# Side-chain preferences of a nanobody directed against a LuxR-family regulator

The target was a two-component transcriptional regulator of the LuxR family from Rhodospirillaceae, and the binder was a nanobody of 113 residues.

Target sequence: MRVLLADDHSIIRNALKFILQDLEAEVTFEEAREYPSLEDRLAAEGPPLDMVVMDLQMPGYEGLAQIRRIVERAAPTPIAVFSMMEAVEDMRAVLRQGVRAFIPKSTDEALIGTLLKLVAGGGTYVPAQVSGISDCRFPPPLKVVLATDIRTIGEDFDDNPRLSDLTRRQREVLALMSQGLSNLEIGNRLGLNLSTVKTHVTGILKALDAGNRTQAVLMARGLDHG

Starting nanobody sequence: QVQLVESGGGLVQPGRSLRLSCAASGYTISTYLMAWYRQAPGKQRELVASIFSNGLPGYADSVKGRFTISRDNGKNTVYLQMNSLKPEDTAVYYCNVYGTDYWGQGTQVTVSS

Predicted complex (target, then binder):
Amino acid sequence: MRVLLADDHSIIRNALKFILQDLEAEVTFEEAREYPSLEDRLAAEGPPLDMVVMDLQMPGYEGLAQIRRIVERAAPTPIAVFSMMEAVEDMRAVLRQGVRAFIPKSTDEALIGTLLKLVAGGGTYVPAQVSGISDCRFPPPLKVVLATDIRTIGEDFDDNPRLSDLTRRQREVLALMSQGLSNLEIGNRLGLNLSTVKTHVTGILKALDAGNRTQAVLMARGLDHG
Amino acid sequence: QVQLVESGGGLVQPGRSLRLSCAASGYTISTYLMAWYRQAPGKQRELVASIFSNGLPGYADSVKGRFTISRDNGKNTVYLQMNSLKPEDTAVYYCNVYGTDYWGQGTQVTVSS
């Protein structure tokens, strides 16, 4: 796996290297400290990148259009943003430019590596507060996380032997969990009340022997460490 | 109930400066990405500048180095400092909550000799 780390703080780049080396047998890193260097690497001929992990606040930041150009130039290589920025509408604006993930730097260190491996494998990640539609004052975020129609939800799991003990309804709930939907949003999508969704989530965790919701999602996608 | 009110436009000579203000009422803008757009007669509305809730600014190529966006969250206000104005900057300038239908009424800026 070849990863470009773009952040002007060496402590952050070194922390990300340590996290990924602990989880991935073969990983090679490239580094950039500013936007012009990142853009030059994406324009240059070189070994293909499996992922770019970039900060927003680096020297040479020009605006949202620059982020969109970076995404387009890197395609099909996914861009994961790793940033101190935590305001929901700021994250939504960045996601609208086509980045595959937004990971706040406040994210639990135990999760960062697993989320980055998810993105490198073609997945997407959006914090739960960004994926919700509970705030109706503004347009919902870009639906890059929600790729599956509800009619096909759960069918993606039919061939996974780890999930054979789940009911069809539980598989549908797990599929929506894996897309980052809250329990309220899952209930709205499936026509279930909140207490029924919570009962299904508890049953899923128990059936999968998962310690938490994030672990259950990773197990469903075959991205767990076990 | 949500209102954005732009002010500070006017008629100025090339090379002069103007400062636009956008005062928000009906809600607090401190956690939102705010933007200035402009629309010249017969042209599409274009993004001029944006500012994240934390103050990180971005600019269109045509205004880089001449315009500065800023915010004062205590006053619930966004500013656009426009220096070295050119006739091409003539437009109605609109304040916007980025990615939404919340717009001000606009303020006219005319740059002519």

The site combined helices and loops. Target Tyr61, Leu64, Met85, Ala93 and Val94 offered a largely nonpolar surface, accompanied by the polar Gln57, Glu62, Glu89, Asp90 and Arg96, while another loop contributed Phe138. The starting nanobody met this site mainly through its three complementarity-determining regions (CDRs). Nothing was measured experimentally; every structure and outcome described here was computed. Each candidate was built from the best design so far, termed the incumbent, and compared with it.

1. Applied to the starting nanobody, leucine 33 to arginine and glycine 99 to alanine strongly disfavored predicted binding. Leu33 in CDR1 had grazed target Leu64, Asp90 and Ala93, and the backbone of Gly99 in CDR3 had hydrogen-bonded to target Arg96. The candidate could not be placed reliably and was discarded. A charge beside nonpolar residues or crowding at the glycine could have been responsible, but the two were not separated.

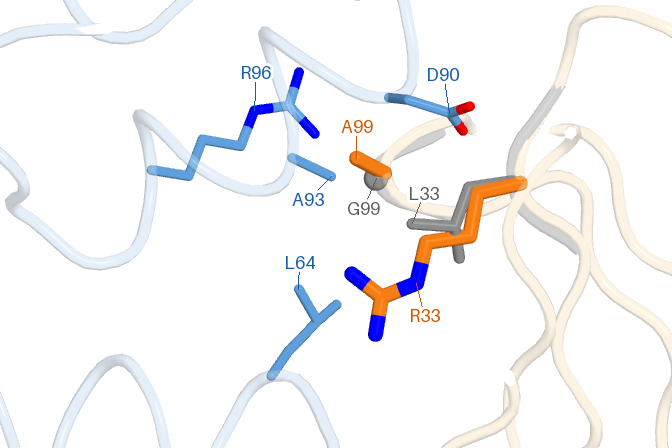
Leucine 33 to arginine and glycine 99 to alanine, with old side chains in gray, new ones in orange, and target Leu64, Asp90, Ala93 and Arg96 in blue. The close-ups each come from a single predicted structure, whose polar contacts are dashed; the text follows the consensus of the predictions, so the two can differ.

2. When leucine 33 to phenylalanine and tyrosine 59 to arginine were introduced, modelled binding improved. Phe33 packed against target Leu64, Asp90 and Ala93, which leucine had scarcely reached. Arg59 kept the backbone hydrogen bond to target Glu62 and also lay against that residue. Elsewhere, binder Phe52 exchanged target Leu64 for target Leu56, binder Leu56 reached target Met85, and binder Asp61 formed a salt bridge with target Arg69. Fuller packing by the ring and a positive charge near glutamate were both plausible contributors, and both replacements were carried forward.

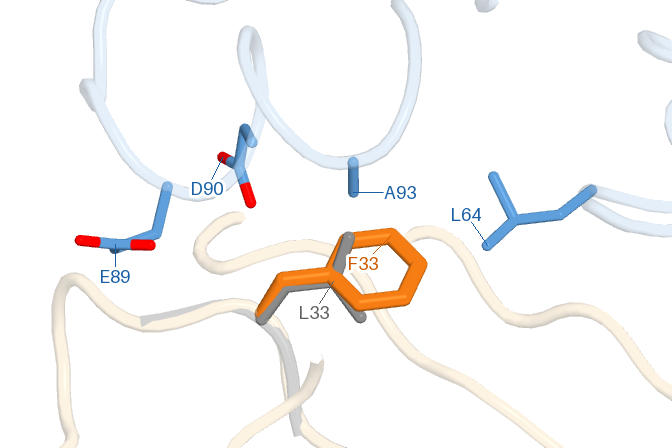
Leucine 33 to phenylalanine, with target Leu64, Glu89, Asp90 and Ala93.

3. Predicted binding by the candidate bearing tyrosine 27 to serine and proline 57 to leucine trailed that of the incumbent. Binder Tyr27 had rested against target Phe138, whereas the small serine found no lasting partner. Leu57, like the proline, only brushed target Tyr61. The pose moved, and binder Asp61 lost its salt bridge to target Arg69. Lost aromatic packing may have contributed, although the leucine could also have been at fault, and neither replacement was kept.

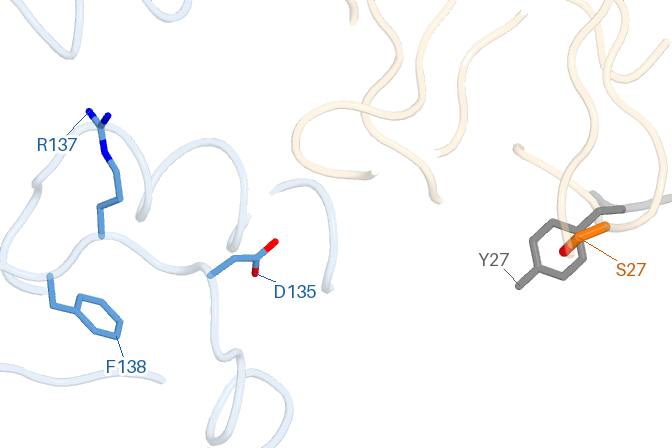
Tyrosine 27 to serine, with target Asp135, Arg137 and Phe138.

4. Computation placed proline 57 to alanine about level with the incumbent, which was retained. Either side chain made only marginal contact with target Tyr61. The pose again moved and the bridge from binder Asp61 to target Arg69 again disappeared, suggesting that neither this bridge nor the proline ring was essential.

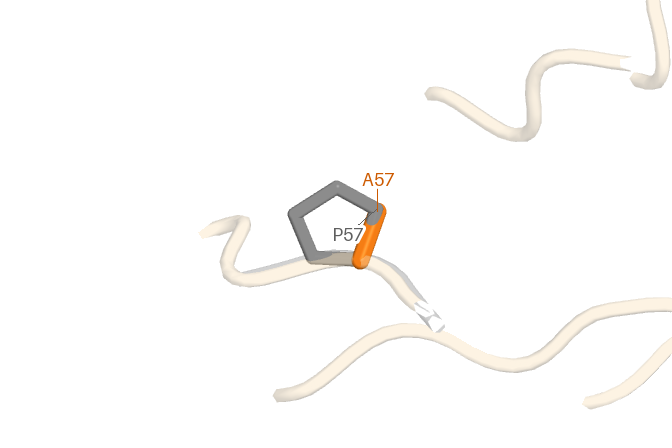
Proline 57 to alanine, with no target residue near enough to be drawn.

5. Following tyrosine 102 to valine, the target was expected to be bound better than by the incumbent. The CDR3 tyrosine had packed against target Arg137 and Phe138, while valine had no persistent contact in the shifted pose. These contacts did not explain the gain, though removing a bulky ring may have let the nanobody settle more favorably. This candidate became the incumbent.

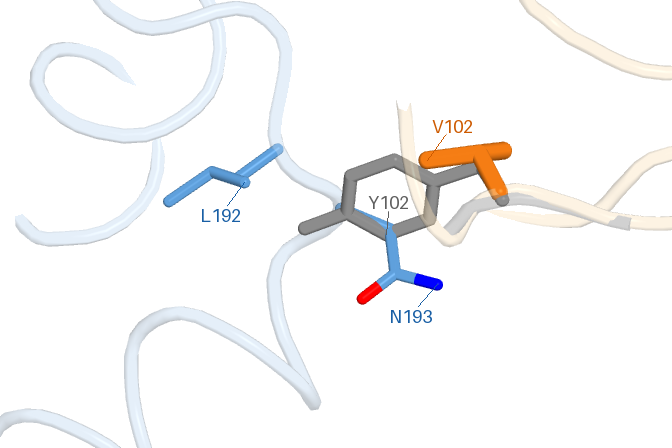
Tyrosine 102 to valine, with target Leu192 and Asn193.

6. For tyrosine 32 to aspartate with phenylalanine 52 to isoleucine, the predicted consequence was much worse binding. Binder Tyr32 had lain against target Glu89, and binder Phe52 against target Leu56, Tyr61, Met85, Asp90 and Val94. No dependable pose emerged, and the pair was rejected. Aspartate might have been repelled by the glutamate, and isoleucine might have failed to cover the surface spanned by the flat ring.

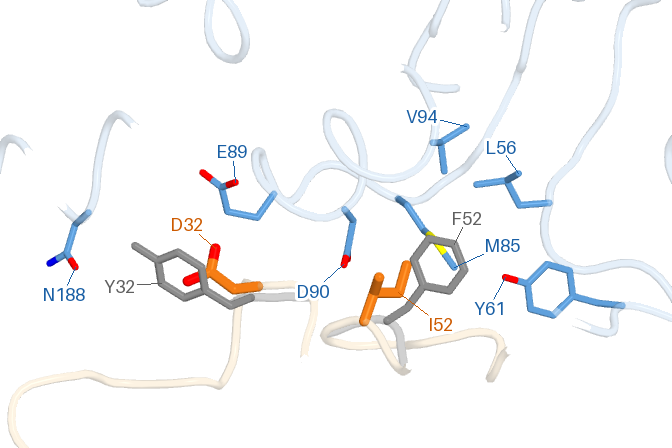
Phenylalanine 52 to isoleucine and tyrosine 32 to aspartate, with target residues including Leu56, Tyr61, Met85, Glu89, Asp90 and Val94.

7. Applied to the incumbent, glycine 99 to valine strongly disfavored modelled binding. Valine touched target Glu89, but the backbone hydrogen bond to target Arg96 was lost. As the pose shifted, binder Phe33 parted from target Asp90 and binder Phe52 from target Leu56. Because this replacement was made alone, it suggested that a branched side chain here disturbed the seating of the other loops. Glycine was retained.

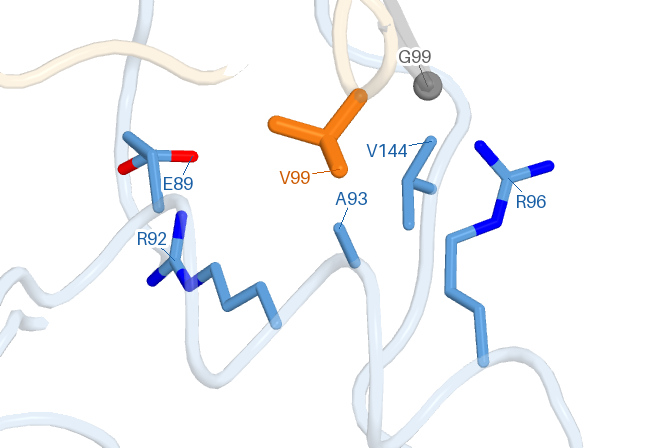
Glycine 99 to valine, with target Glu89, Arg92, Ala93, Arg96 and Val144.

8. When phenylalanine 52 to histidine and threonine 100 to methionine were introduced, predicted binding declined sharply. Binder Thr100 had no stable contact in the incumbent, whereas Phe52 occupied the nonpolar patch around target Met85 and Val94. The smaller, more polar histidine ring was therefore the likelier cause, although methionine could not be excluded. The candidate lacked a trustworthy pose and was set aside.

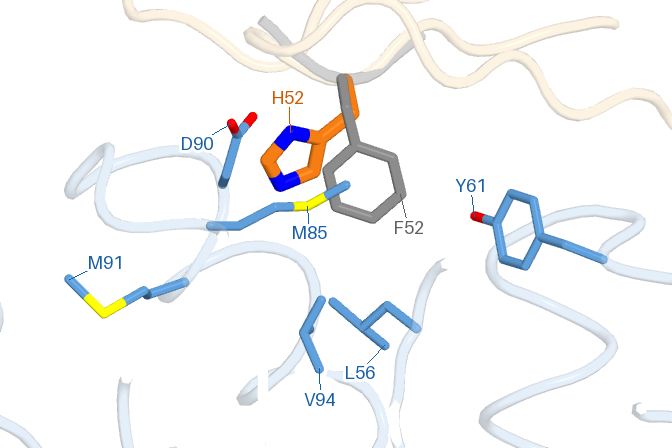
Phenylalanine 52 to histidine, with target Leu56, Tyr61, Met85, Asp90, Met91 and Val94.

9. Computed binding by the candidate with serine 53 to isoleucine and glycine 99 to leucine fell far behind that of the incumbent. Binder Ser53 had hydrogen-bonded to target Asp90 through both backbone and side chain, and isoleucine had no hydroxyl to offer. Leucine added bulk where the glycine backbone had bonded to target Arg96. Either change might have accounted for the absence of a reliable pose, and neither was kept.

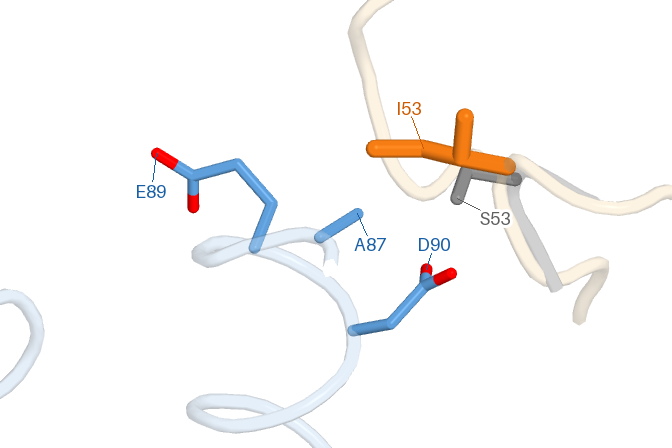
Serine 53 to isoleucine, with target Ala87, Glu89 and Asp90.

10. The prediction placed phenylalanine 33 to glutamate far below the incumbent. The ring had packed against target Leu64, Asp90 and Ala93, and without it no convincing complex was obtained. A carboxylate was presumably unsuited both to the nonpolar residues, which could not replace its surrounding water, and to the like charge of the aspartate. Phenylalanine stayed.

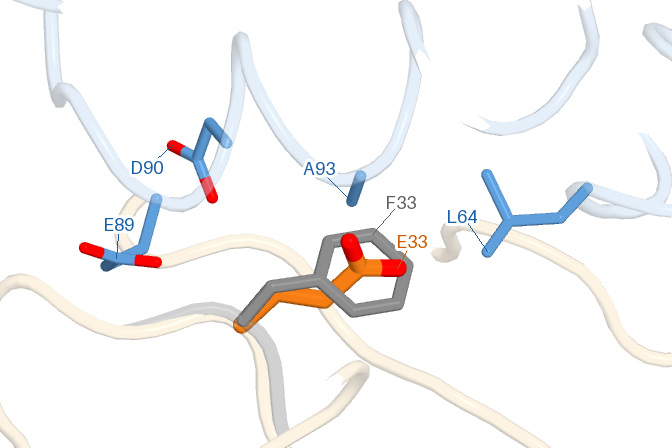
Phenylalanine 33 to glutamate, with target Leu64, Glu89, Asp90 and Ala93.

11. Following phenylalanine 52 to leucine and aspartate 101 to tyrosine, the target was expected to be bound far less well. Binder Asp101 had made no lasting contact, while Phe52 had spanned the patch containing target Tyr61, Met85 and Val94. The candidate's placement was uncertain, and it was dropped. Together with the isoleucine result, this hinted that hydrophobicity alone was insufficient at position 52, though both candidates carried a second replacement.

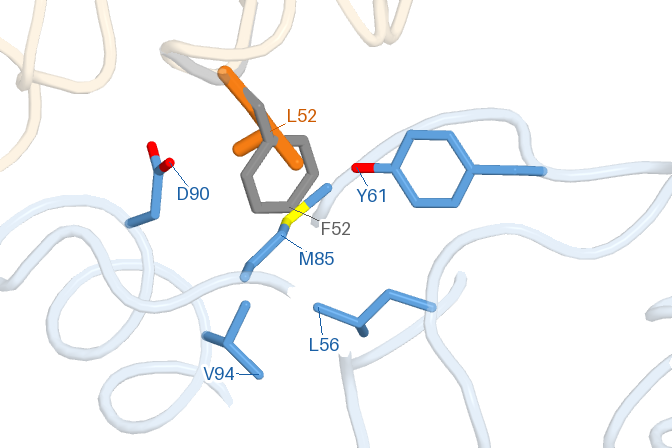
Phenylalanine 52 to leucine, with target Leu56, Tyr61, Met85, Asp90 and Val94.

12. For phenylalanine 33 to leucine with proline 57 to leucine, the modelled consequence was a large loss of binding. The reversion removed the ring from target Leu64, Asp90 and Ala93, whereas the proline had only skimmed target Tyr61. No secure pose was found, and the incumbent stood. Reduced packing was probably not the whole explanation, since the starting design had adopted a pose with Leu33, and Leu57 had already appeared in an unfavorable candidate.

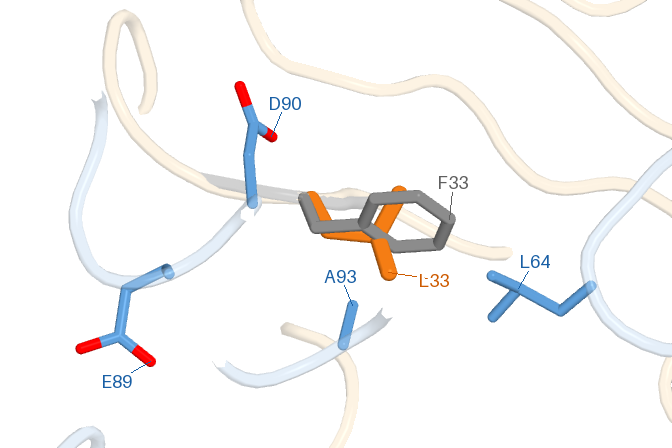
Phenylalanine 33 to leucine, with target Leu64, Glu89, Asp90 and Ala93.

13. Applied to the incumbent, leucine 56 to valine and tyrosine 98 to leucine heavily disfavored predicted binding. Binder Leu56 had contacted target Gln57, Tyr61 and Met85. Binder Tyr98 had packed against target Leu64, Ala93 and Arg96 and hydrogen-bonded to target Gln97. Both replacements shortened well-engaged side chains, and one removed a hydroxyl, which may explain why the candidate could not be positioned with confidence. It was rejected.

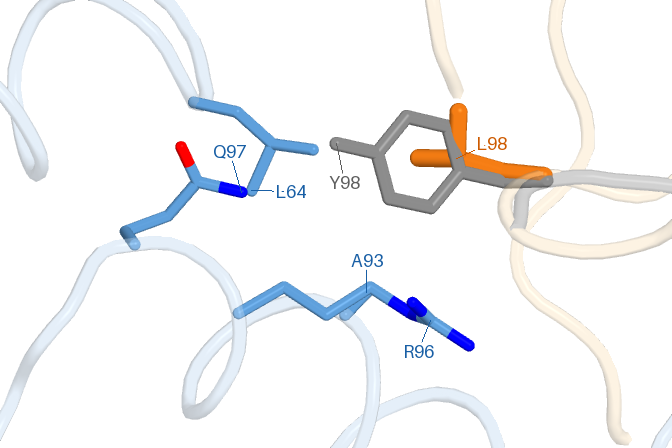
Tyrosine 98 to leucine, with target Leu64, Ala93, Arg96 and Gln97.

14. When leucine 56 to isoleucine and glycine 58 to serine were introduced, computed binding declined steeply. Binder Leu56 had fitted against target Gln57, Tyr61 and Met85, and Gly58 had lightly touched target Tyr61, Glu62 and Gly63. Although chemically modest, the pair yielded no reliable pose and was discarded. Branching nearer the backbone, or the loss of glycine's conformational freedom, may have distorted CDR2.

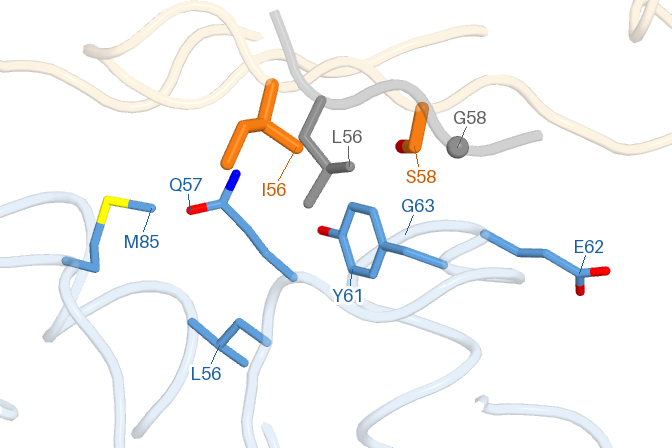
Leucine 56 to isoleucine and glycine 58 to serine in the binder, with target Leu56, Gln57, Tyr61, Glu62, Gly63 and Met85.

15. Predicted binding by the candidate with tyrosine 27 to threonine and proline 57 to glycine surpassed that of the incumbent. By this stage binder Tyr27 had no persistent target contact, and threonine made none either. Glycine, like proline, merely grazed target Tyr61. The contacts thus left the gain unexplained, although a change in loop flexibility was possible. Both replacements were carried forward.

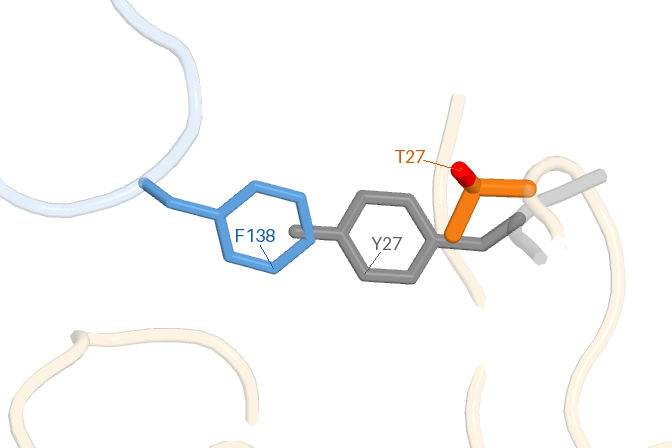
Tyrosine 27 to threonine, with target Phe138.

16. Computation placed phenylalanine 52 to tyrosine with aspartate 101 to alanine far below the incumbent. Tyr52 kept the contacts with target Leu56, Tyr61, Met85, Asp90 and Val94 and added a hydrogen bond to target Tyr61. Binder position 101 remained without a steady partner, but the pose shifted. The contacts did not account for the decline, which might have reflected the cost of accommodating a hydroxyl or a role for aspartate in shaping CDR3. Neither replacement was adopted.

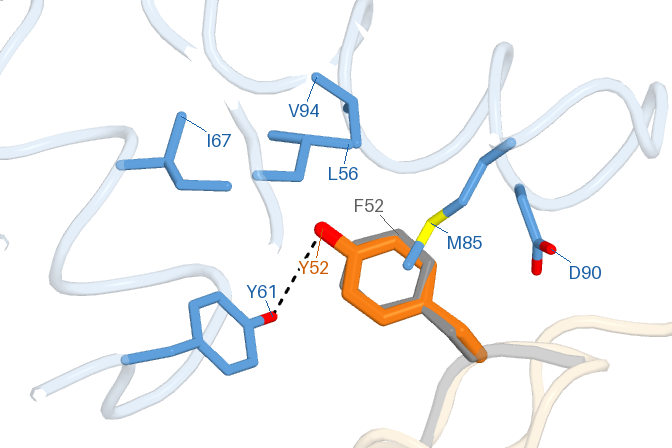
Phenylalanine 52 to tyrosine, with target Leu56, Tyr61, Ile67, Met85, Asp90 and Val94.

The best design overall was candidate 15, which differed from the start by tyrosine 27 to threonine, leucine 33 to phenylalanine, proline 57 to glycine, tyrosine 59 to arginine and tyrosine 102 to valine. Its predicted binding was far better than that of the starting nanobody, and its interface was modelled with moderate confidence.

Final nanobody sequence: QVQLVESGGGLVQPGRSLRLSCAASGTTISTYFMAWYRQAPGKQRELVASIFSNGLGGRADSVKGRFTISRDNGKNTVYLQMNSLKPEDTAVYYCNVYGTDVWGQGTQVTVSS

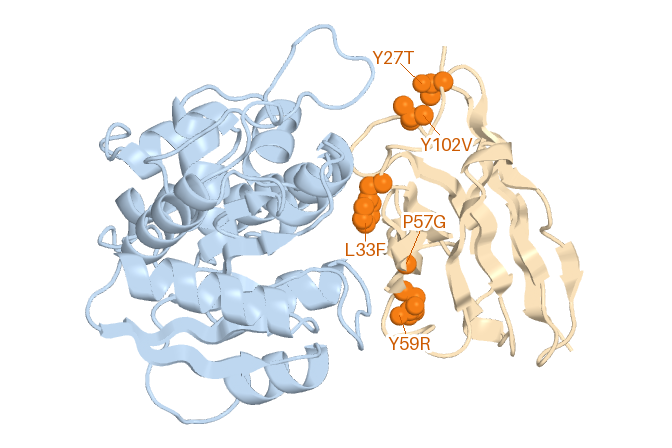
The whole final complex, with the target in pale blue, the binder in pale orange and the side chains that differ from the start as orange spheres.

Taken together, the predictions favored an aromatic core on the binder: Phe52 against target Leu56, Tyr61, Met85 and Val94, with Phe33 and Tyr98 against target Leu64 and Ala93. Binder Leu56 extended this packing. Polar contacts accompanied the core, from binder Ser53 to target Asp90, Asn54 to target Gln57 and Tyr98 to target Gln97. Target Glu62 received a backbone hydrogen bond from binder Arg59 and a salt bridge from binder Lys64, although Asn54 and Lys64 were never varied.

Outside the core, the predictions favored smaller residues, namely valine at binder position 102 and, as a pair, threonine at 27 and glycine at 57. In the final model, target Phe138 was contacted by binder Val2, Tyr32, Val97, Thr100 and Val102. The clearest features to avoid were an acidic side chain at binder position 33 and branched bulk in place of Gly99, each tested alone. Every candidate that replaced binder Tyr32, Phe52, Ser53, Leu56, Gly58, Tyr98, Thr100 or Asp101 also fared far worse, but always with a second replacement present. Among these, the case for preserving Phe52 was the strongest, since aliphatic, polar and even closely related aromatic substitutes all accompanied large predicted losses.